How do you grip a protein surface where greasy side chains and charged ones sit side by side? This site, on a HAD family phosphatase from Prevotella sp., mixes prolines, isoleucines and leucines with arginines, aspartates and glutamate. A binder has to cover nonpolar surface without cutting those charges off from water or from a suitable partner.

The target sequence: MFQAALFDLDGVVLDTESQYTTFWAGVFERYYGDGETYAQKIKGQTLTQIYHAYFDGDQQRQQLITSQLVDFEHNMGFPYIPGFEAFVTSLRASSVRTAIVTSSASDKMANVYRAHPELIPYFDLILTAGDFPRSKPAPDCYLLAASRLGVAPADCVVFEDSINGLRSGRDSGASVVGLATTNPREVVAPLADVVIPDFTVVTSPQCLADQLAAAHRQQ

The starting minibinder: MSDEREEFEEILKALRELSKELVRVYKELRSSGGGSFSEDTAREFVALFQIIAEARREIYERRAQ

Predicted structure:
Amino acid sequence: MFQAALFDLDGVVLDTESQYTTFWAGVFERYYGDGETYAQKIKGQTLTQIYHAYFDGDQQRQQLITSQLVDFEHNMGFPYIPGFEAFVTSLRASSVRTAIVTSSASDKMANVYRAHPELIPYFDLILTAGDFPRSKPAPDCYLLAASRLGVAPADCVVFEDSINGLRSGRDSGASVVGLATTNPREVVAPLADVVIPDFTVVTSPQCLADQLAAAHRQQ
Amino acid sequence: MSDEREEFEEILKALRELSKELVRVYKELRSSGGGSFSEDTAREFVALFQIIAEARREIYERRAQ
Repeated sequence: MFQAALFDLDGVVLDTESQYTTFWAGVFERYYGDGETYAQKIKGQTLTQIYHAYFDGDQQRQQLITSQLVDFEHNMGFPYIPGFEAFVTSLRASSVRTAIVTSSASDKMANVYRAHPELIPYFDLILTAGDFPRSKPAPDCYLLAASRLGVAPADCVVFEDSINGLRSGRDSGASVVGLATTNPREVVAPLADVVIPDFTVVTSPQCLADQLAAAHRQQ
Repeated sequence: MSDEREEFEEILKALRELSKELVRVYKELRSSGGGSFSEDTAREFVALFQIIAEARREIYERRAQ
């Protein structure tokens, strides 16, 4: 039985990625047309990369889009990934330690907490972008979480949806559960021990532990 | 050393039980109030949960030393 569960936030705990796609589709429709195609192309890029690729030299437009993004993030919804609350509650009832490990900054976390005060006590530890020296895919963030919880990385499970996050979890020495949310299953599967669409398919922590043990025996 | 670790585990357990009851109260207020649940009330629960989380974080850091 694993002793700690370490969760990425976006696309793992919260269903937020589709809202960013909708926001960027609107931006690109306004300036380029075919907004959905462009929104798909820019997935995984930083704001700096997007501005260099599509709005280079247009500082006024960049400033306008930035202000629209800030307003969007202040007003966006933070729905839980289906089944997450039930799953995290079952983990805590089983004395499994829980942490969030996110690339999000503290201002975004304030918006998240305002929408979901109850999210805070679901976790023994919440690590944000400022807490670790190297970002994903380096394993530093998951190693730090494991160390602070007093759990060996091999006794941790990382829940991730992104290529960089999945690599970070794998390289930490933890078991990895990939969520087929941001990326399709075929992208996630080579980087994970178990793949799930959301938490509704996870009936208990022990059931997941058995799946992970079976996956490790086949490796 | 073992007495201190047992004391830390007892405090962690108490904080977990307190948080569990506060989450129950928050969710009951949110669902029974419909649109009347104020943003000020949610902000107060955030502050309360953050105080408890900081206490928990301190205990975990001391245990890791």

The binder meets the target with two helices. It is 65 residues long, so every higher residue number below belongs to the target. Each mutant is made from the running best, which at first is the starting design. All structures and binding effects here are computed predictions, not laboratory measurements.

Q: I only have budget for mutants predicted to improve binding. Does Gln50 to Ala qualify?

A: It doesn't; predicted binding drops sharply. Gln50, on the binder's second helix, grazes the target's Tyr113 and Ile120, while alanine keeps only the light touch on Ile120. The longer side chain may fill useful space, but such faint contacts don't explain so large a loss.

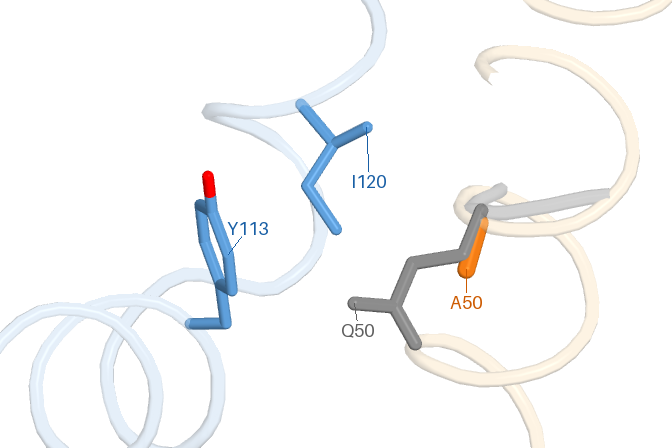
Binder Gln50 to Ala beside target Tyr113 and Ile120, with the old side chain gray, the new one orange and target residues blue. These views use one predicted model apiece and draw its polar contacts as dashes; some don't hold up in repeat predictions, and the text doesn't count them.

Q: After Ala42 to Tyr, how well is this binder expected to bind?

A: Probably far less well than before. Ala42, on the second helix, lies just within reach of the target's Arg114 and Pro117. With tyrosine there, the binder has no reliable placement. A likely reading is that the spot has room for a methyl group but not an aromatic ring.

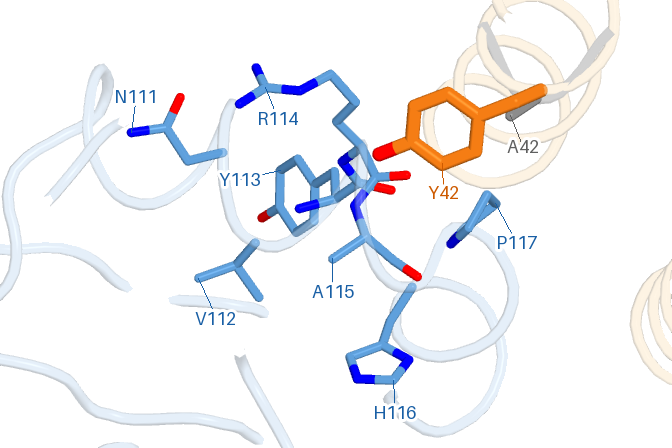
Binder Ala42 to Tyr, laid onto the earlier pose, near target Tyr113, Arg114 and Pro117.

Q: When you have a moment, how does the Arg16 to Trp mutant compare with the running best in predicted affinity?

A: It outperforms the reference in the prediction and becomes the running best. Arg16, on the first helix, forms a salt bridge with the target's Asp124 but also sits near the positive charge of its Arg92. Tryptophan gives up the bridge and rests against target Arg92 and Tyr122. Replacing a repulsion with a broad, neutral ring plausibly more than pays for the lost ion pair.

Elsewhere, binder Phe45 now meets target Pro117, Phe49 reaches Glu118 and Tyr60 hydrogen-bonds to Arg97, while Val23 lets go of Pro121 and Tyr26 of Glu118.

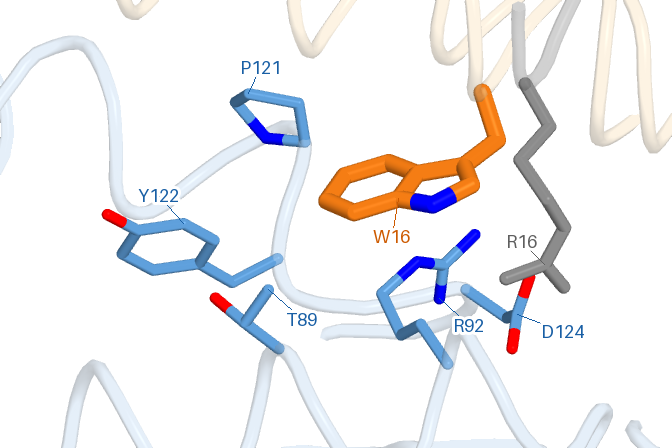
Binder Arg16 to Trp among target Arg92, Pro121, Tyr122 and Asp124.

Q: My budget covers only predicted gains in binding. Does Val46 to Ile qualify?

A: It doesn't; computed binding goes down a long way. Both side chains sit against the target's Tyr113 and Pro117 from the second helix, but the mutant loses the salt bridge between binder Glu39 and target Arg114. The extra carbon may disturb a snug fit, though the contacts at position 46 itself show no difference.

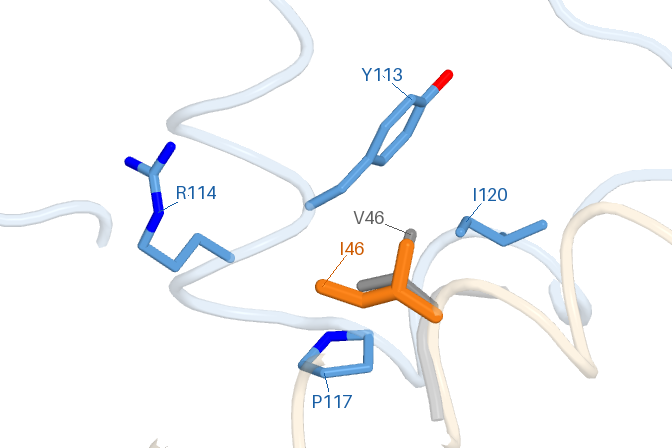
Binder Val46 to Ile with target Tyr113, Arg114, Pro117 and Ile120.

Q: After Phe45 to Val, how well is the binder predicted to bind?

A: Probably much less well. In the running best, this second-helix ring lies against the target's Pro117, and with valine no dependable binding arrangement emerges. Aromatic faces pair well with proline rings, and valine is presumably too short to do the same job.

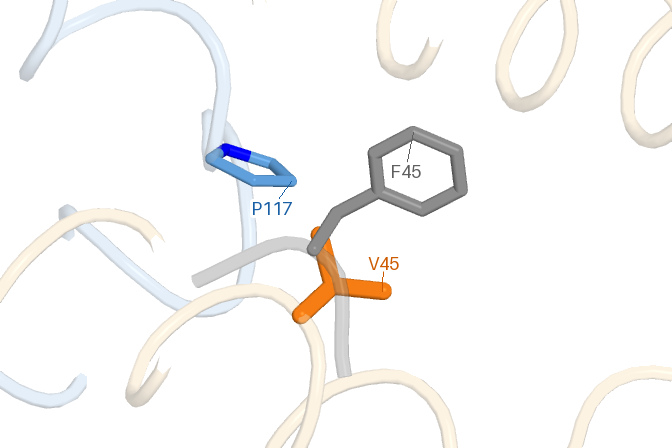
Binder Phe45 to Val next to target Pro117.

Q: How does the Phe49 to Trp mutant compare with the running best in modelled affinity?

A: It is predicted to fall far short. Phe49, on the second helix, nestles among the target's Pro117, Glu118, Ile120 and Pro121. Tryptophan keeps only Pro117 and Ile120, and the binder shifts. The first helix gains contacts with the target's prolines, but binder Trp16 leaves Arg92, and Lys27 loses its links to target Glu85 and Tyr122. The larger ring seems not to fit where phenylalanine does.

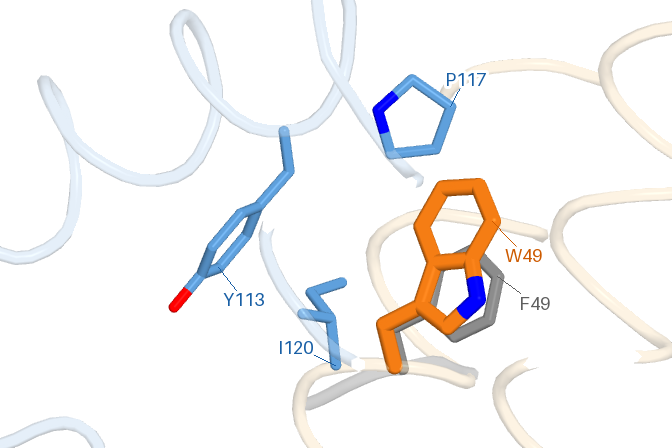
Binder Phe49 to Trp, with the old binder laid onto the new pose, near target Tyr113, Pro117 and Ile120.

Q: I can only pay for mutants expected to bind better. Does Tyr26 to His together with Ala42 to Gly qualify?

A: It doesn't; expected binding falls steeply. Tyr26, on the first helix, leans on the target's Pro117, which binder Ala42 also brushes. The double mutant cannot be placed with confidence. Histidine offers a smaller, more polar ring and glycine tends to loosen helices, so either substitution, or both, could be responsible.

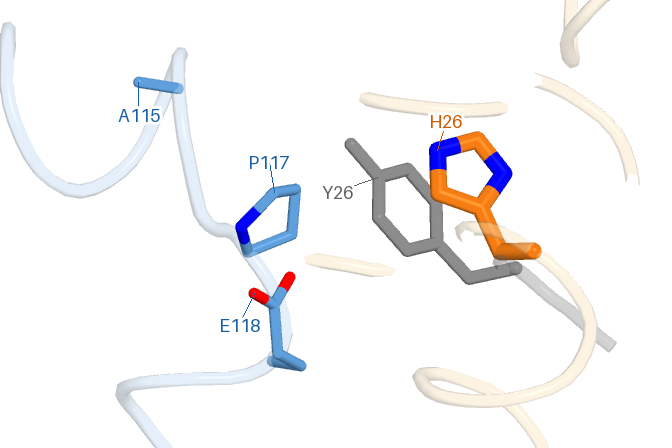
Binder Tyr26 to His, laid onto the earlier pose, beside target Ala115, Pro117 and Glu118.

Q: After Glu9 to Val and Ala42 to Leu, how well is the binder expected to hold on?

A: Probably far less well than before. Glu9, on the first helix, makes a salt bridge with the target's Arg97 that valine cannot, and leucine adds bulk where alanine skims target Arg114 and Pro117. No trustworthy pose results. Lost charge pairing and crowding are both plausible, and this mutant cannot separate them.

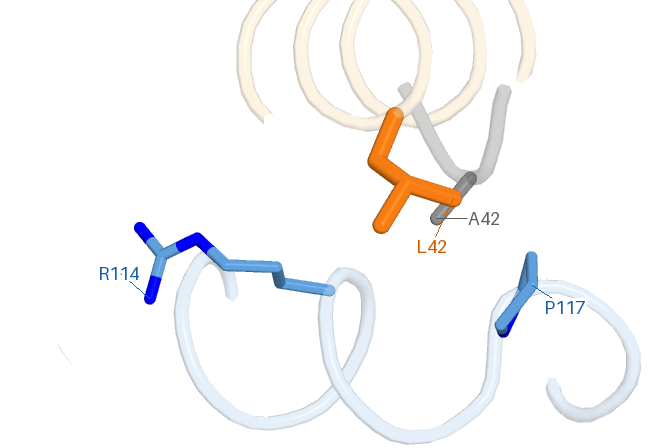
Binder Ala42 to Leu near target Arg114 and Pro117.

Q: I would like to know how the Arg56 to Ile mutant compares with the running best. What is its predicted affinity like?

A: It falls far short of the reference in the prediction. Arg56, on the second helix, lies along the target's Asp124, forms a salt bridge with it and hydrogen-bonds to the backbone of Phe123. Isoleucine can make neither polar interaction, and the binder's placement becomes uncertain. This arginine appears to earn its place despite the nearby positive charge of target Arg92.

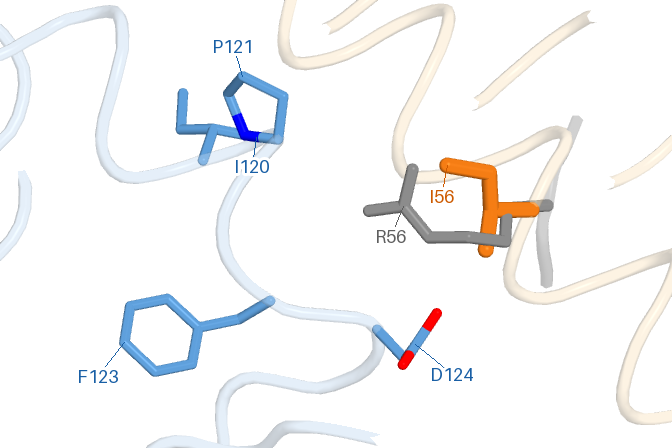
Binder Arg56 to Ile, laid onto the earlier pose, with target Ile120, Pro121, Phe123 and Asp124.

Q: With budget only for predicted improvements, does Arg43 to Asn plus Arg63 to Met qualify?

A: It qualifies; predicted binding goes up, and both second-helix substitutions join Trp16 in the running best. Arg43 has no lasting contact with the target, whereas asparagine lightly touches its Arg114. Arg63 sits close to the like charge of target Arg97, which neutral methionine merely grazes.

Binder Arg56 also gains a hydrogen bond to the backbone of target Ile120, while Phe49 loses Glu118 and Tyr60 its bond to Arg97. Removing positive charge near the target's arginines may be what helps, but neither substitution can be credited alone.

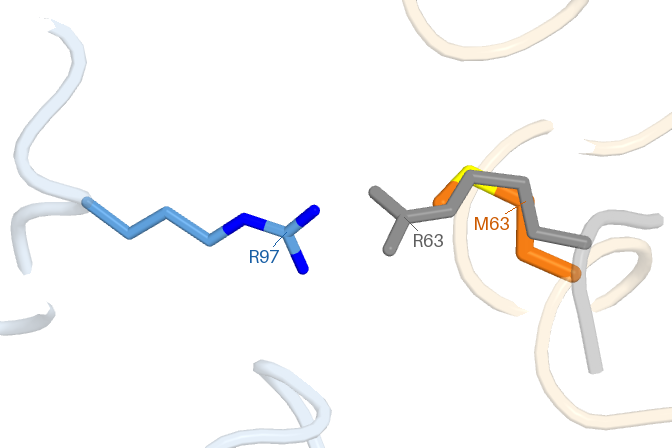
Binder Arg63 to Met beside target Arg97.

Q: After Phe49 to Gln, how well does the binder bind in the model?

A: Probably far less well. Phenylalanine covers the target's Pro117, Ile120 and Pro121, and polar glutamine leaves the binder without a convincing pose. Taken with the tryptophan result, this suggests that the patch needs a side chain that is both nonpolar and of a particular size.

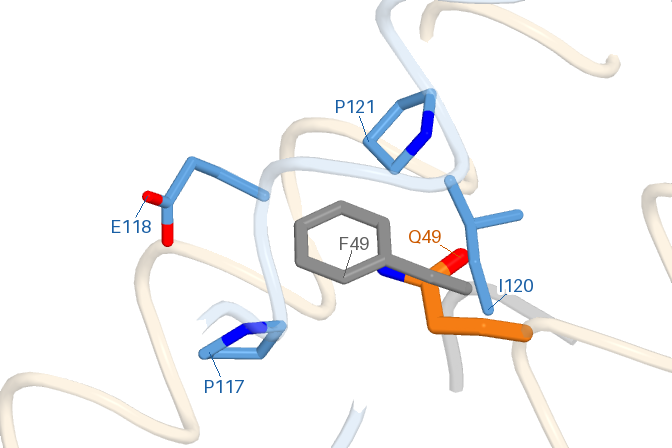
Binder Phe49 to Gln among target Pro117, Glu118, Ile120 and Pro121.

Q: When you have a moment, how does Arg30 to Gln compare with the running best in computed affinity?

A: It is predicted to match the reference closely, and is not carried forward. In the running best, Arg30 on the first helix only skims the target's Ala115 and His116. Glutamine makes no steady contact, and binder Lys27 loses its hydrogen bond to target Tyr122. Neither interaction seems to count for much here.

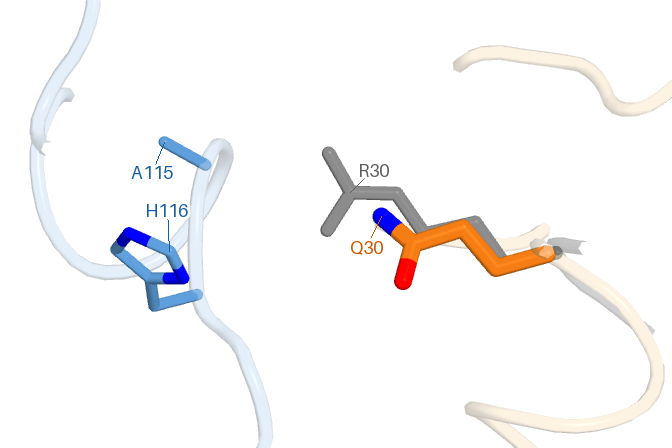
Binder Arg30 to Gln near target Ala115 and His116.

Q: My budget is still reserved for predicted gains. Does Glu9 to Val qualify on its own?

A: It doesn't; modelled binding goes down. The salt bridge to the target's Arg97 disappears, and valine finds no regular partner. Binder Arg56 also loses its bond to target Ile120, and Tyr60 its contact with Leu149. The ion pair likely helps steady the interface. The milder loss hints that Leu42 added to the damage in the earlier double mutant, although the running best has since changed.

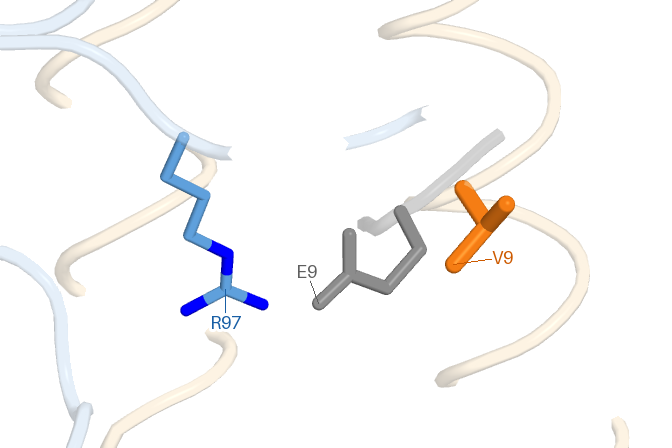
Binder Glu9 to Val beside target Arg97.

Q: After Val46 to Met, how well is this binder predicted to bind?

A: Probably less well than before. Methionine keeps valine's contact with the target's Tyr113 but trades Pro117 for Arg114, and the binder moves. Its first helix picks up new contacts with the target's prolines, while Trp16 parts from Arg92 and Ser19 from Pro121. As with isoleucine, a side chain larger than valine seems to suit this position poorly.

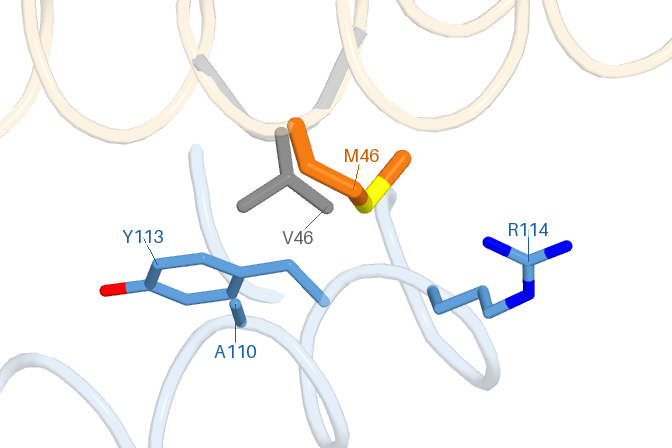
Binder Val46 to Met, with the old binder laid onto the new pose, near target Ala110, Tyr113 and Arg114.

Q: Could you tell me how the Arg30 to Lys mutant compares with the running best in predicted affinity?

A: The two are closely matched in the prediction, so arginine stays. Lysine keeps the positive charge and a faint contact with the target's Ala115, but no longer reaches His116. Together with the glutamine mutant, this points to a tolerant position.

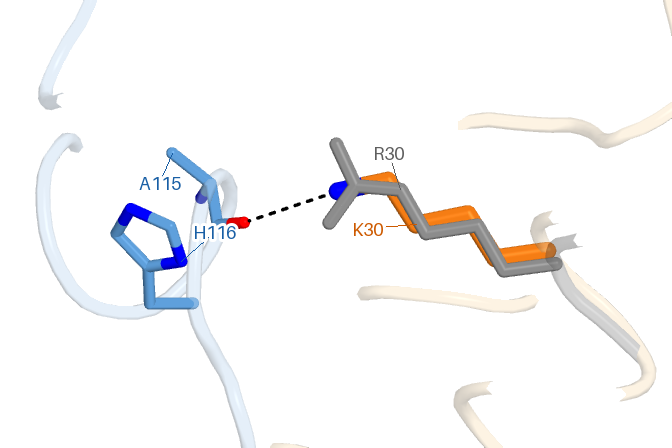
Binder Arg30 to Lys near target Ala115 and His116.

Q: I only have budget for mutants computed to bind better. Does Ala53 to Asn qualify?

A: It qualifies; computed binding goes up, and this becomes the running best. Ala53, on the second helix, just reaches the target's Ile120, while asparagine brushes Tyr113 and Ile126 as the binder settles into a new position.

Binder Trp16 now hydrogen-bonds to the backbone of target Pro121, Lys20 rests on that proline, and Val23 meets Pro117. In exchange, Trp16 leaves Arg92 and Lys27 loses its salt bridge to Glu85. Similar shifts accompany Phe49 to Trp and Val46 to Met, so these contacts alone don't explain the gain.

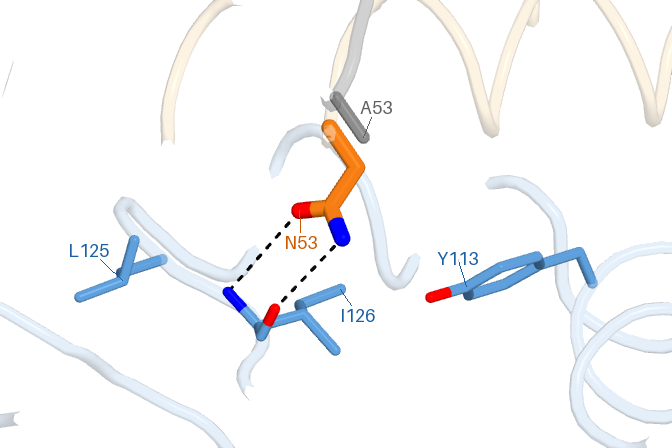
Binder Ala53 to Asn, with the old binder laid onto the new pose, near target Tyr113, Leu125 and Ile126.

The best design overall carries Arg16 to Trp, Arg43 to Asn, Ala53 to Asn and Arg63 to Met. It is predicted to bind far better than the starting design, with a confidently modelled interface.

Its sequence: MSDEREEFEEILKALWELSKELVRVYKELRSSGGGSFSEDTANEFVALFQIINEARREIYERMAQ

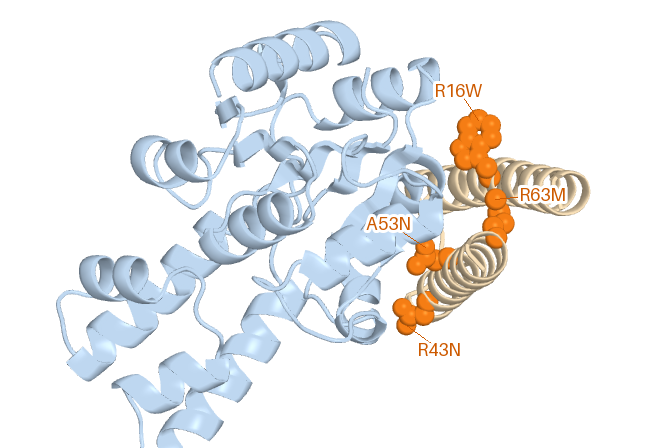
The whole final complex, with the target pale blue, the binder pale orange and the side chains that differ from the start as orange spheres.

For this target, the predictions favor a closely fitted nonpolar center. In the final complex, binder Phe49 covers target Pro117 and Ile120, Val23 and Tyr26 also meet Pro117, and Trp16 lies on Pro121. Small side chains, Ala42 and Val46, fit against target Arg114. Phe45 and Gln50 also look worth keeping, since shortening either is costly.

Around that center, the predictions favor well-matched polar groups: binder Glu9 paired with target Arg97, and Arg56 donating hydrogen bonds to the target's backbone. Binder Arg57, Tyr60 and Glu61 extend the interface over target Leu125, Leu127 and Arg148, though no mutant tests them. Position 30 tolerates glutamine or lysine, at least before the final shift.

The predictions argue against extra bulk at binder positions 42, 46 and 49, a polar side chain at 49, and nonpolar replacements for Glu9 or Arg56. They prefer neutral side chains to arginine at 16 and at 43 and 63 taken together, all near arginines of the target's own.